Reshaping a minibinder against the thioesterase PaaI

The surface this binder covers on PaaI, a bacterial acyl-coenzyme A thioesterase, is made of a strand and the loop after it, the end of a helix, and the start of the chain. It mixes hydrophobic side chains with charged ones and accessible backbone. The binder is a 67-residue helical protein.

Target sequence: MKDPFMAHLGFAVLHLAPGEAVVAGEVGEAHLNLHGTAHGGFLYALADSAFALASNSRGPAVALSCRMDYFRPLALGARVEARAKEVNLSRRTATYEVEVVAEGKKVALFIGTVFRLGGEAA

Starting binder: QRDESGYTRREIERFVRFLLRLFGGDAREVREFLRASIRRAEAEPDDGPAKAHSHRVSLAILREMEQ

Predicted starting complex, target first:
């Protein structure tokens, strides 16, 4: 897979379908904040990766806006998944909800909207 | 016209092109990714409609690529 940012962070893609993606990660020492829990930026990158895969699976698209709410901290070694699903698909925009889950609990929620570029798939 | 995956042929063809782009045009790596996804789905008994949908979609895509 040609995504060096995901490779750098150790993300694995577990599932892809039109408008859907699941990406997994594990909290390592390089991913900790000053409190010793998962950095918000690490969890954001996981959710953003799933969002990008899900949205671009429908054709070329670029992010317009993204927002993330964090509900629970995650400890070193936690395994975490970002599960993107399409909640709206229009000609020019599409919106995705990304649930971030660890140990059966929702730890964050990401909402993202893309501009769809409208070209043919290459 | 939708098949058992719930998608039109055009949607599936577009998705195949996306996968090829994601793997640098290497159809072999795309097929291995899809086969791994199918193996995971088959090894985990029915976890509900979402897992069954993902499995059917992966099979449909792999079939399309083998033509």
């Amino acid at each position: 897979m040609k995504d060096p940012f995901m490779a750098h962070l150790g993300f694995a893609v577990l599932h892809l379908a039109p408008g859907e993606a699941v990406v997994a990660g594990e909290v390592g020492e390089a991913h900790l904040n000053l409190h010793g829990t998962a950095h918000g930026g690490f969890l954001y990158a996981l959710a953003d990766s799933a969002f990008a895969l899900a949205s671009n699976s429908r054709g070329p698209a670029v992010a317009l806006s993204c927002r993330m709410d964090y509900f629970r901290p995650l400890a070193l070694g936690a395994r975490v998944e970002a599960r993107a699903k399409e909640v709206n698909l229009s000609r020019r925009t599409a919106t995705y909800e990304v649930e971030v889950v660890a140990e059966g609990k929702k730890v964050a929620l990401f909402i993202g909207t893309v501009f769809r570029l409208g070209g043919e798939a290459a | 016209q939708r098949d058992e995956s719930g998608y039109t042929r055009r949607e599936i063809e577009r998705f195949v092109r996306f996968l090829l782009r994601l793997f640098g045009g290497d159809a072999r790596e795309v097929r291995e990714f899809l086969r791994a996804s199918i193996r995971r789905a088959e090894a985990e008994p029915d976890d509900g409609p979402a897992k069954a949908h993902s499995h059917r979609v992966s099979l449909a895509i792999l079939r399309e690529m083998e033509q």

All structures and binding effects here come from computation, not measurement. Each step mutates the parent, meaning the best binder so far. Mutations come in pairs, so a verdict belongs to both.

For the E11K, R14M variant, predicted affinity falls relative to the parent. Both positions lie in the binder's first helix, facing target Arg58. Glu11 forms a salt bridge with that arginine, whereas lysine puts a like charge beside it, a plausible penalty. Met14 only grazes Arg58, where Arg14 packs against it. The parent stays.

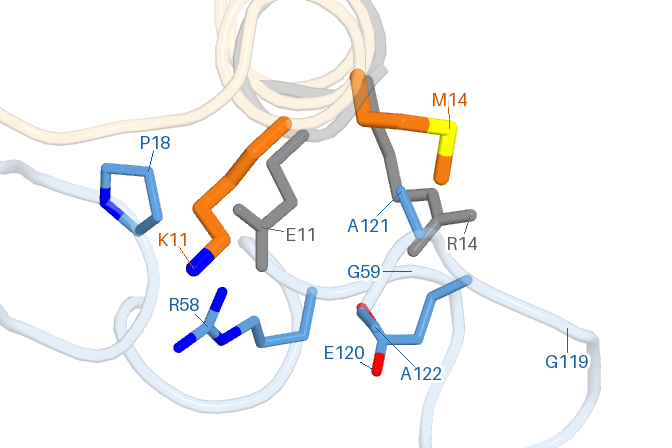
R14M and E11K near target Pro18, Arg58 and Gly59, with old side chains gray, new ones orange and target residues blue. Here and below, any dashes link polar atoms that lie close in one sampled model; only those that persist from model to model count as bonds in the text.

The Y7E, L22F variant's affinity is estimated to be far lower than the parent's. Binder Tyr7, in the opening loop, rests on target Pro18 and hydrogen-bonds to its backbone. Leu22, in the first helix, packs on target Leu53. The variant has no reliable modelled pose, so we cannot say what replaces these contacts. It is dropped.

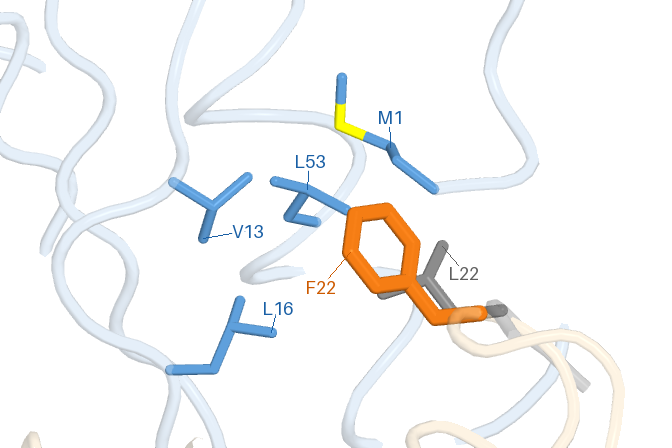
L22F with target Met1, Val13, Leu16 and Leu53.

Against the target, R40W with H55Y makes for a better predicted binder. In the second helix, Trp40 trades the arginine's hydrogen bond to the backbone of target Leu14 for packing on target His15. In the third, His55 has no steady contact, but Tyr55 hydrogen-bonds to target His15 and the backbone of Leu16, probably helped by its longer reach. Binder Lys51 also engages target His15 and Glu20, while binder Ser54 lets go of His15. This becomes the parent.

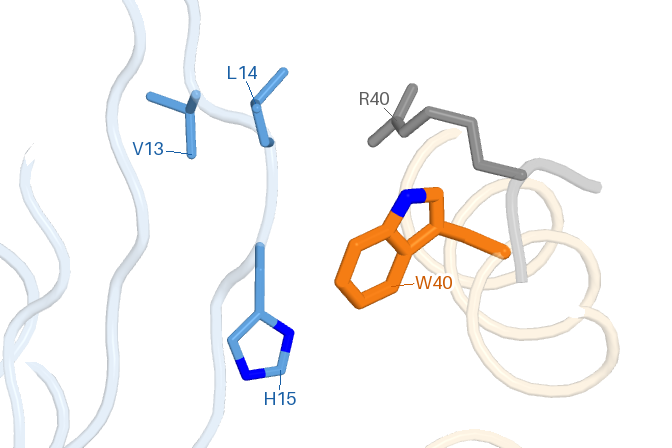
R40W with target Val13, Leu14 and His15.

In silico, L22V with F23L should lower affinity. At the end of the binder's first helix, Val22 keeps its contact with target Met1 and its backbone hydrogen bond to Lys2, but no longer reaches Leu53. Leu23 packs on target Met1, as phenylalanine does. The shorter valine may leave a gap, and the parent stands.

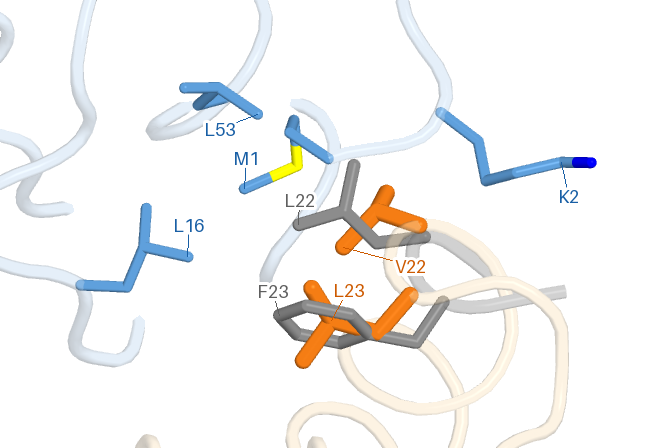
L22V and F23L with target Met1, Lys2, Leu16 and Leu53.

Here is what R2K with F18N does in the model: it lowers affinity sharply. Binder position 2, in the opening loop, has no steady contact either way. Phe18, in the first helix, spreads across target Leu53, Asn56 and Ser57. Asparagine holds only Ser57, adding a hydrogen bond to its backbone, and binder Glu11 loses its salt bridge. The new bond seems a poor exchange for a broad ring, and the pair is discarded.

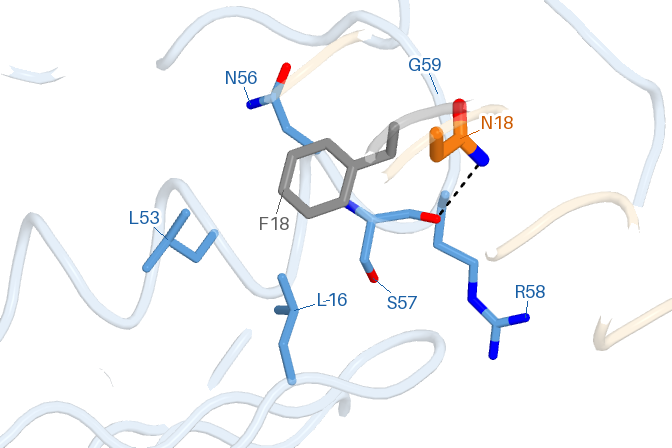
F18N with target Leu53, Asn56 and Ser57.

Variant L19D, R21S is predicted to be strongly affinity-lowering. In the parent's first helix, Leu19 only brushes target Leu16, and Arg21 brushes target Asn56 and Pro60. Such light contacts do not explain the result, and the variant gives no trustworthy pose. A charge amid hydrophobic neighbours may be the trouble. The parent is kept.

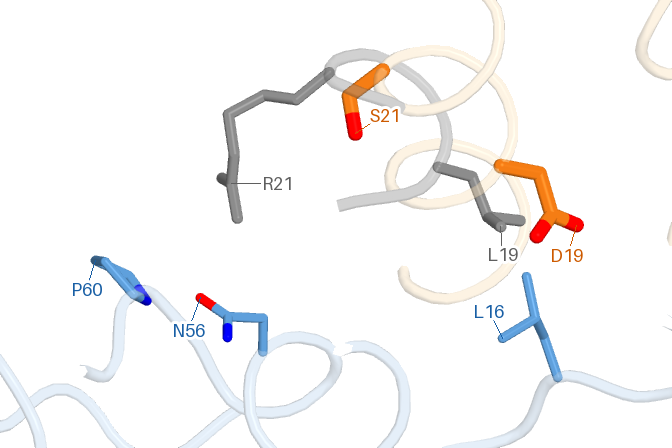
R21S and L19D with target Leu16, Asn56 and Pro60.

For the R14Q, W40R variant, computed affinity rises. Binder Arg14 sits near the like charge of target Arg116. Neutral glutamine removes that likely repulsion, still packs on target Arg58, and hydrogen-bonds to its backbone. The restored Arg40 regains its backbone bond to target Leu14 and packs there too. This is the new parent, retaining Tyr55 from the earlier pair.

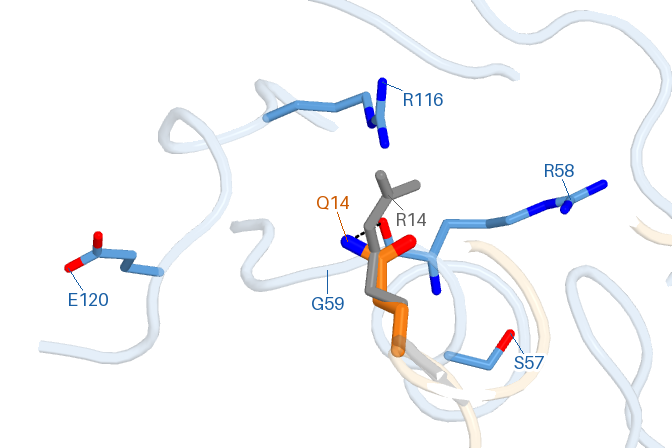
R14Q with target Arg58, Gly59 and Arg116.

The F18V, L19E variant's affinity is estimated to be far below the parent's. Binder Val18 reaches only target Ser57, giving up Leu53 and Asn56, while Glu19 places a charge beside the target's hydrophobic Leu16. The pose shifts, and binder Glu11 and Gln14 lose their polar bonds to target Arg58. Too little hydrophobic bulk may remain to seat the helix. Neither mutation is kept.

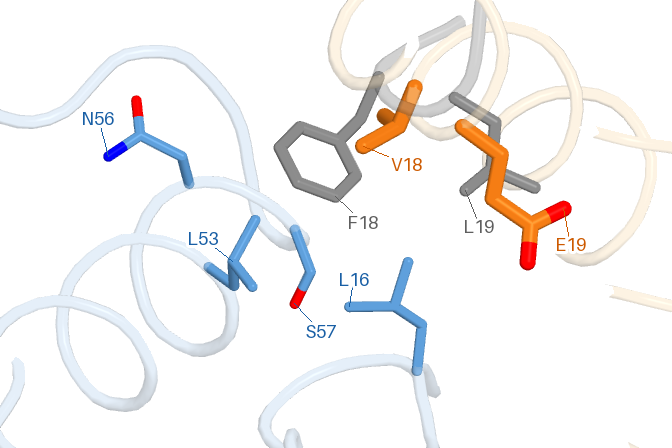
F18V and L19E with target Leu16, Leu53, Asn56 and Ser57.

Against the target, L22D with Y55T makes for a much worse predicted binder. Binder Asp22 merely skims target Met1 and Lys2, without the leucine's packing or backbone bond. Thr55 has no steady contact, apparently too short to reach the target strand. The parent carries on.

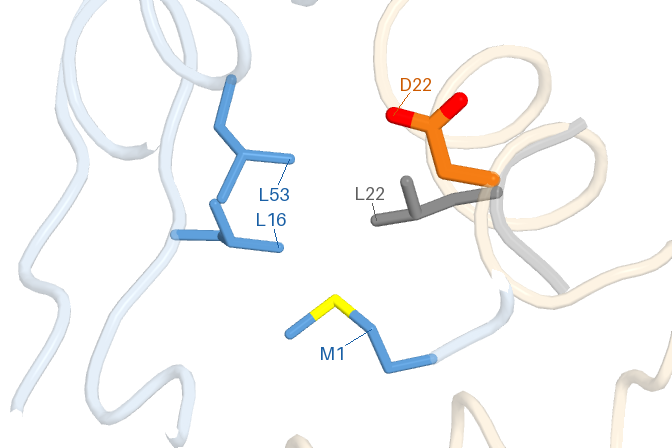
L22D with target Met1, Leu16 and Leu53.

In silico, Y7N with L19A should lower affinity. Binder Asn7 still packs on target Pro18 and swaps the bond to its backbone for one to Arg58. Ala19 loses the leucine's light touch on target Leu16. Both remove hydrophobic bulk, which could be the cost, and both are set aside.

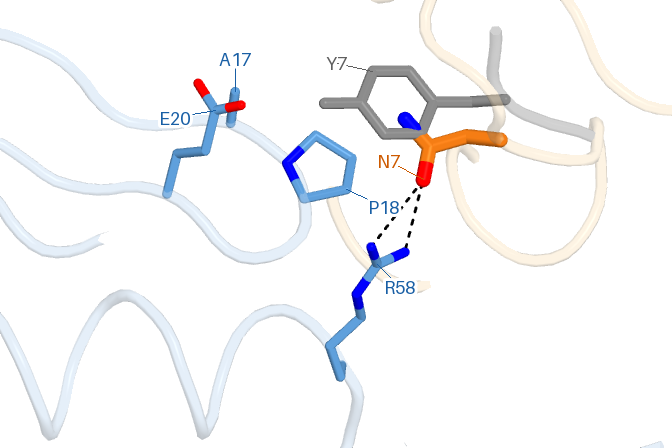
Y7N with target Ala17, Pro18, Glu20 and Arg58.

What F18K with R21E does to predicted affinity is to lower it steeply. A charged chain replaces the binder's ring over target Leu53, Asn56 and Ser57, and the charge at position 21 is reversed. No dependable pose emerges, though the result fits a need for the ring. The parent is unchanged.

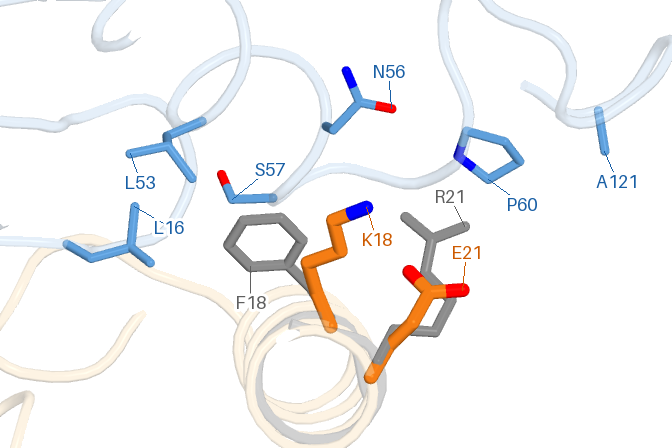
F18K and R21E with target Leu53, Asn56, Ser57 and Pro60.

Variant F33T, Y55F comes out of the calculation as strongly affinity-lowering. In the binder's second helix, Phe33 covers target Val13 and Leu16, but threonine reaches only Leu16. Phe55, lacking the hydroxyl, loses the hydrogen bonds to target His15 and Leu16 and packs on Ala17 instead. Either loss could matter, and the pair is dropped.

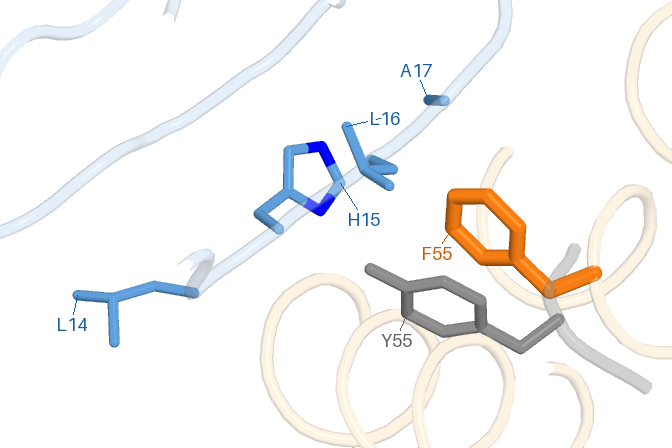
Y55F with target Leu14, His15, Leu16 and Ala17.

For the F23L, F33T variant, predicted affinity falls a long way. Binder Leu23 hardly meets target Met1, and Thr33 has no steady contact. Binder Tyr55, though not mutated, loses its bond to target His15, suggesting that the large rings help position their neighbours. The parent stays.

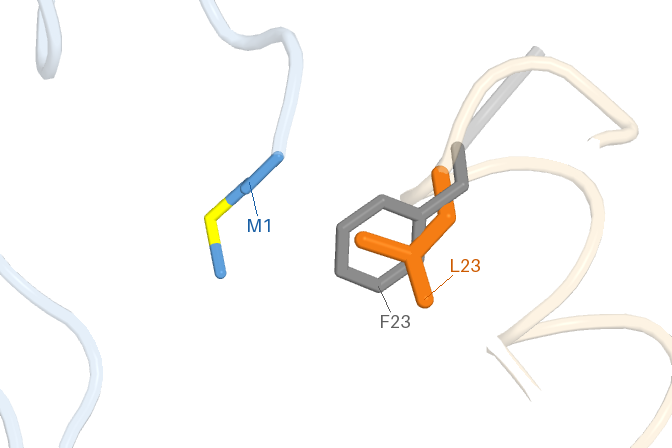
F23L with target Met1.

The D3Y, Y7F variant's affinity is estimated to be higher than the parent's. Binder position 3, in the opening loop, has no steady contact before or after. Phe7 gives up the hydrogen bond to target Pro18 but packs on both Pro18 and Arg58. The ring therefore seems to matter more than the hydroxyl, although Tyr3 may contribute indirectly. Both pass into the new parent.

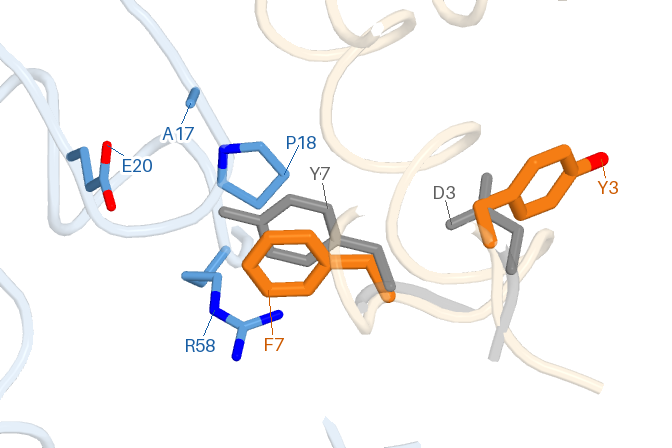
Y7F and D3Y with target Ala17, Pro18, Glu20 and Arg58.

Against the target, G24F with R40K makes for a far worse predicted binder. Phe24, in the loop after the binder's first helix, gains packing on target Met1 and Lys2. Lys40 keeps the backbone bond to target Leu14 but not the packing, and binder Lys51 and Tyr55 lose interactions with target His15. The loop may also need glycine's flexibility. The pair is discarded.

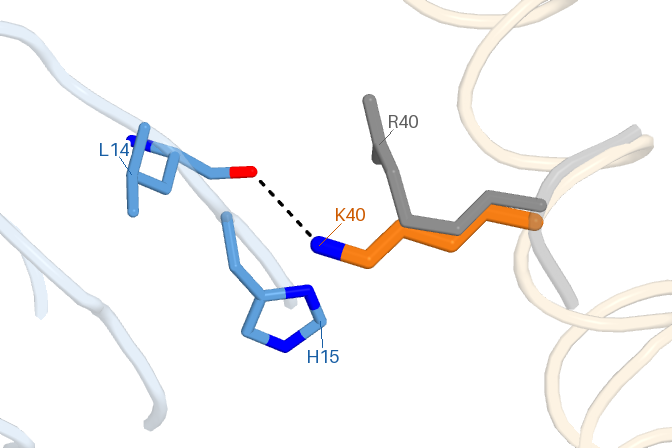
R40K with target Leu14 and His15, the old binder laid onto the new pose.

In silico, E11A with Y55E should lower affinity greatly. Binder Ala11 cannot form the salt bridge with target Arg58, and Glu55 makes none of the tyrosine's contacts with the strand. Polar anchors in separate parts of the interface vanish together, which likely explains the drop. The parent holds.

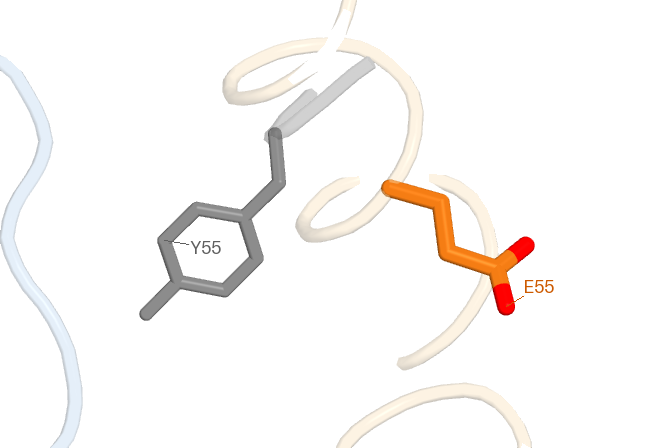
Y55E, with the old binder laid onto the new pose and no target residue close enough to draw.

Here is what Q14F with F15R is computed to do: it lowers affinity markedly. Binder Phe14 packs on target Ser57 and Gly59 but loses the bond to Arg58. Next to it, Phe15 lies across target Leu16, Ala17, Pro18 and Ser57, whereas arginine offers only a hydrogen bond to the Leu16 backbone. A charged chain probably suits this largely hydrophobic patch poorly. Neither is kept.

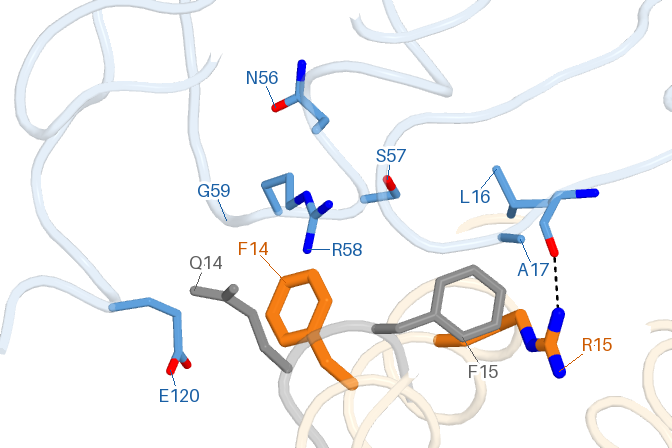
Q14F and F15R with target Leu16, Ala17, Ser57, Arg58 and Gly59.

The best design overall carries D3Y, Y7F, R14Q and H55Y. It is predicted to bind far better than the start, with a confidently modelled interface.

Final binder: QRYESGFTRREIEQFVRFLLRLFGGDAREVREFLRASIRRAEAEPDDGPAKAHSYRVSLAILREMEQ

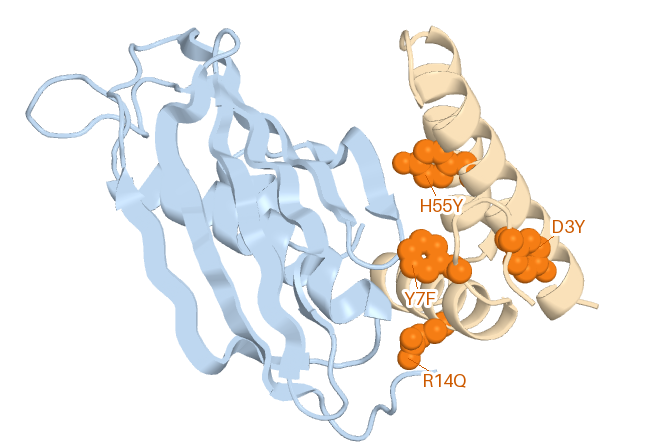
The final complex, target pale blue and binder pale orange, with side chains that differ from the start as orange spheres.

Bearing in mind that no mutation is tested alone, the predictions favor a hydrophobic face on the binder. Phe7 rests on target Pro18, Phe15 and Phe18 span the strand and helix, Leu22 and Phe23 cover target Met1, and Phe33 meets target Val13 and Leu16. Around that face, they favor binder Glu11 and a neutral, hydrogen-bonding Gln14 at target Arg58, Arg40 at target Leu14, and Tyr55, hydroxyl included, at target His15 and Leu16. They argue against shrinking or charging the hydrophobic residues, including the lightly contacting Leu19, against adding bulk at binder positions 22 or 24, and against placing positive charge near the target's arginines.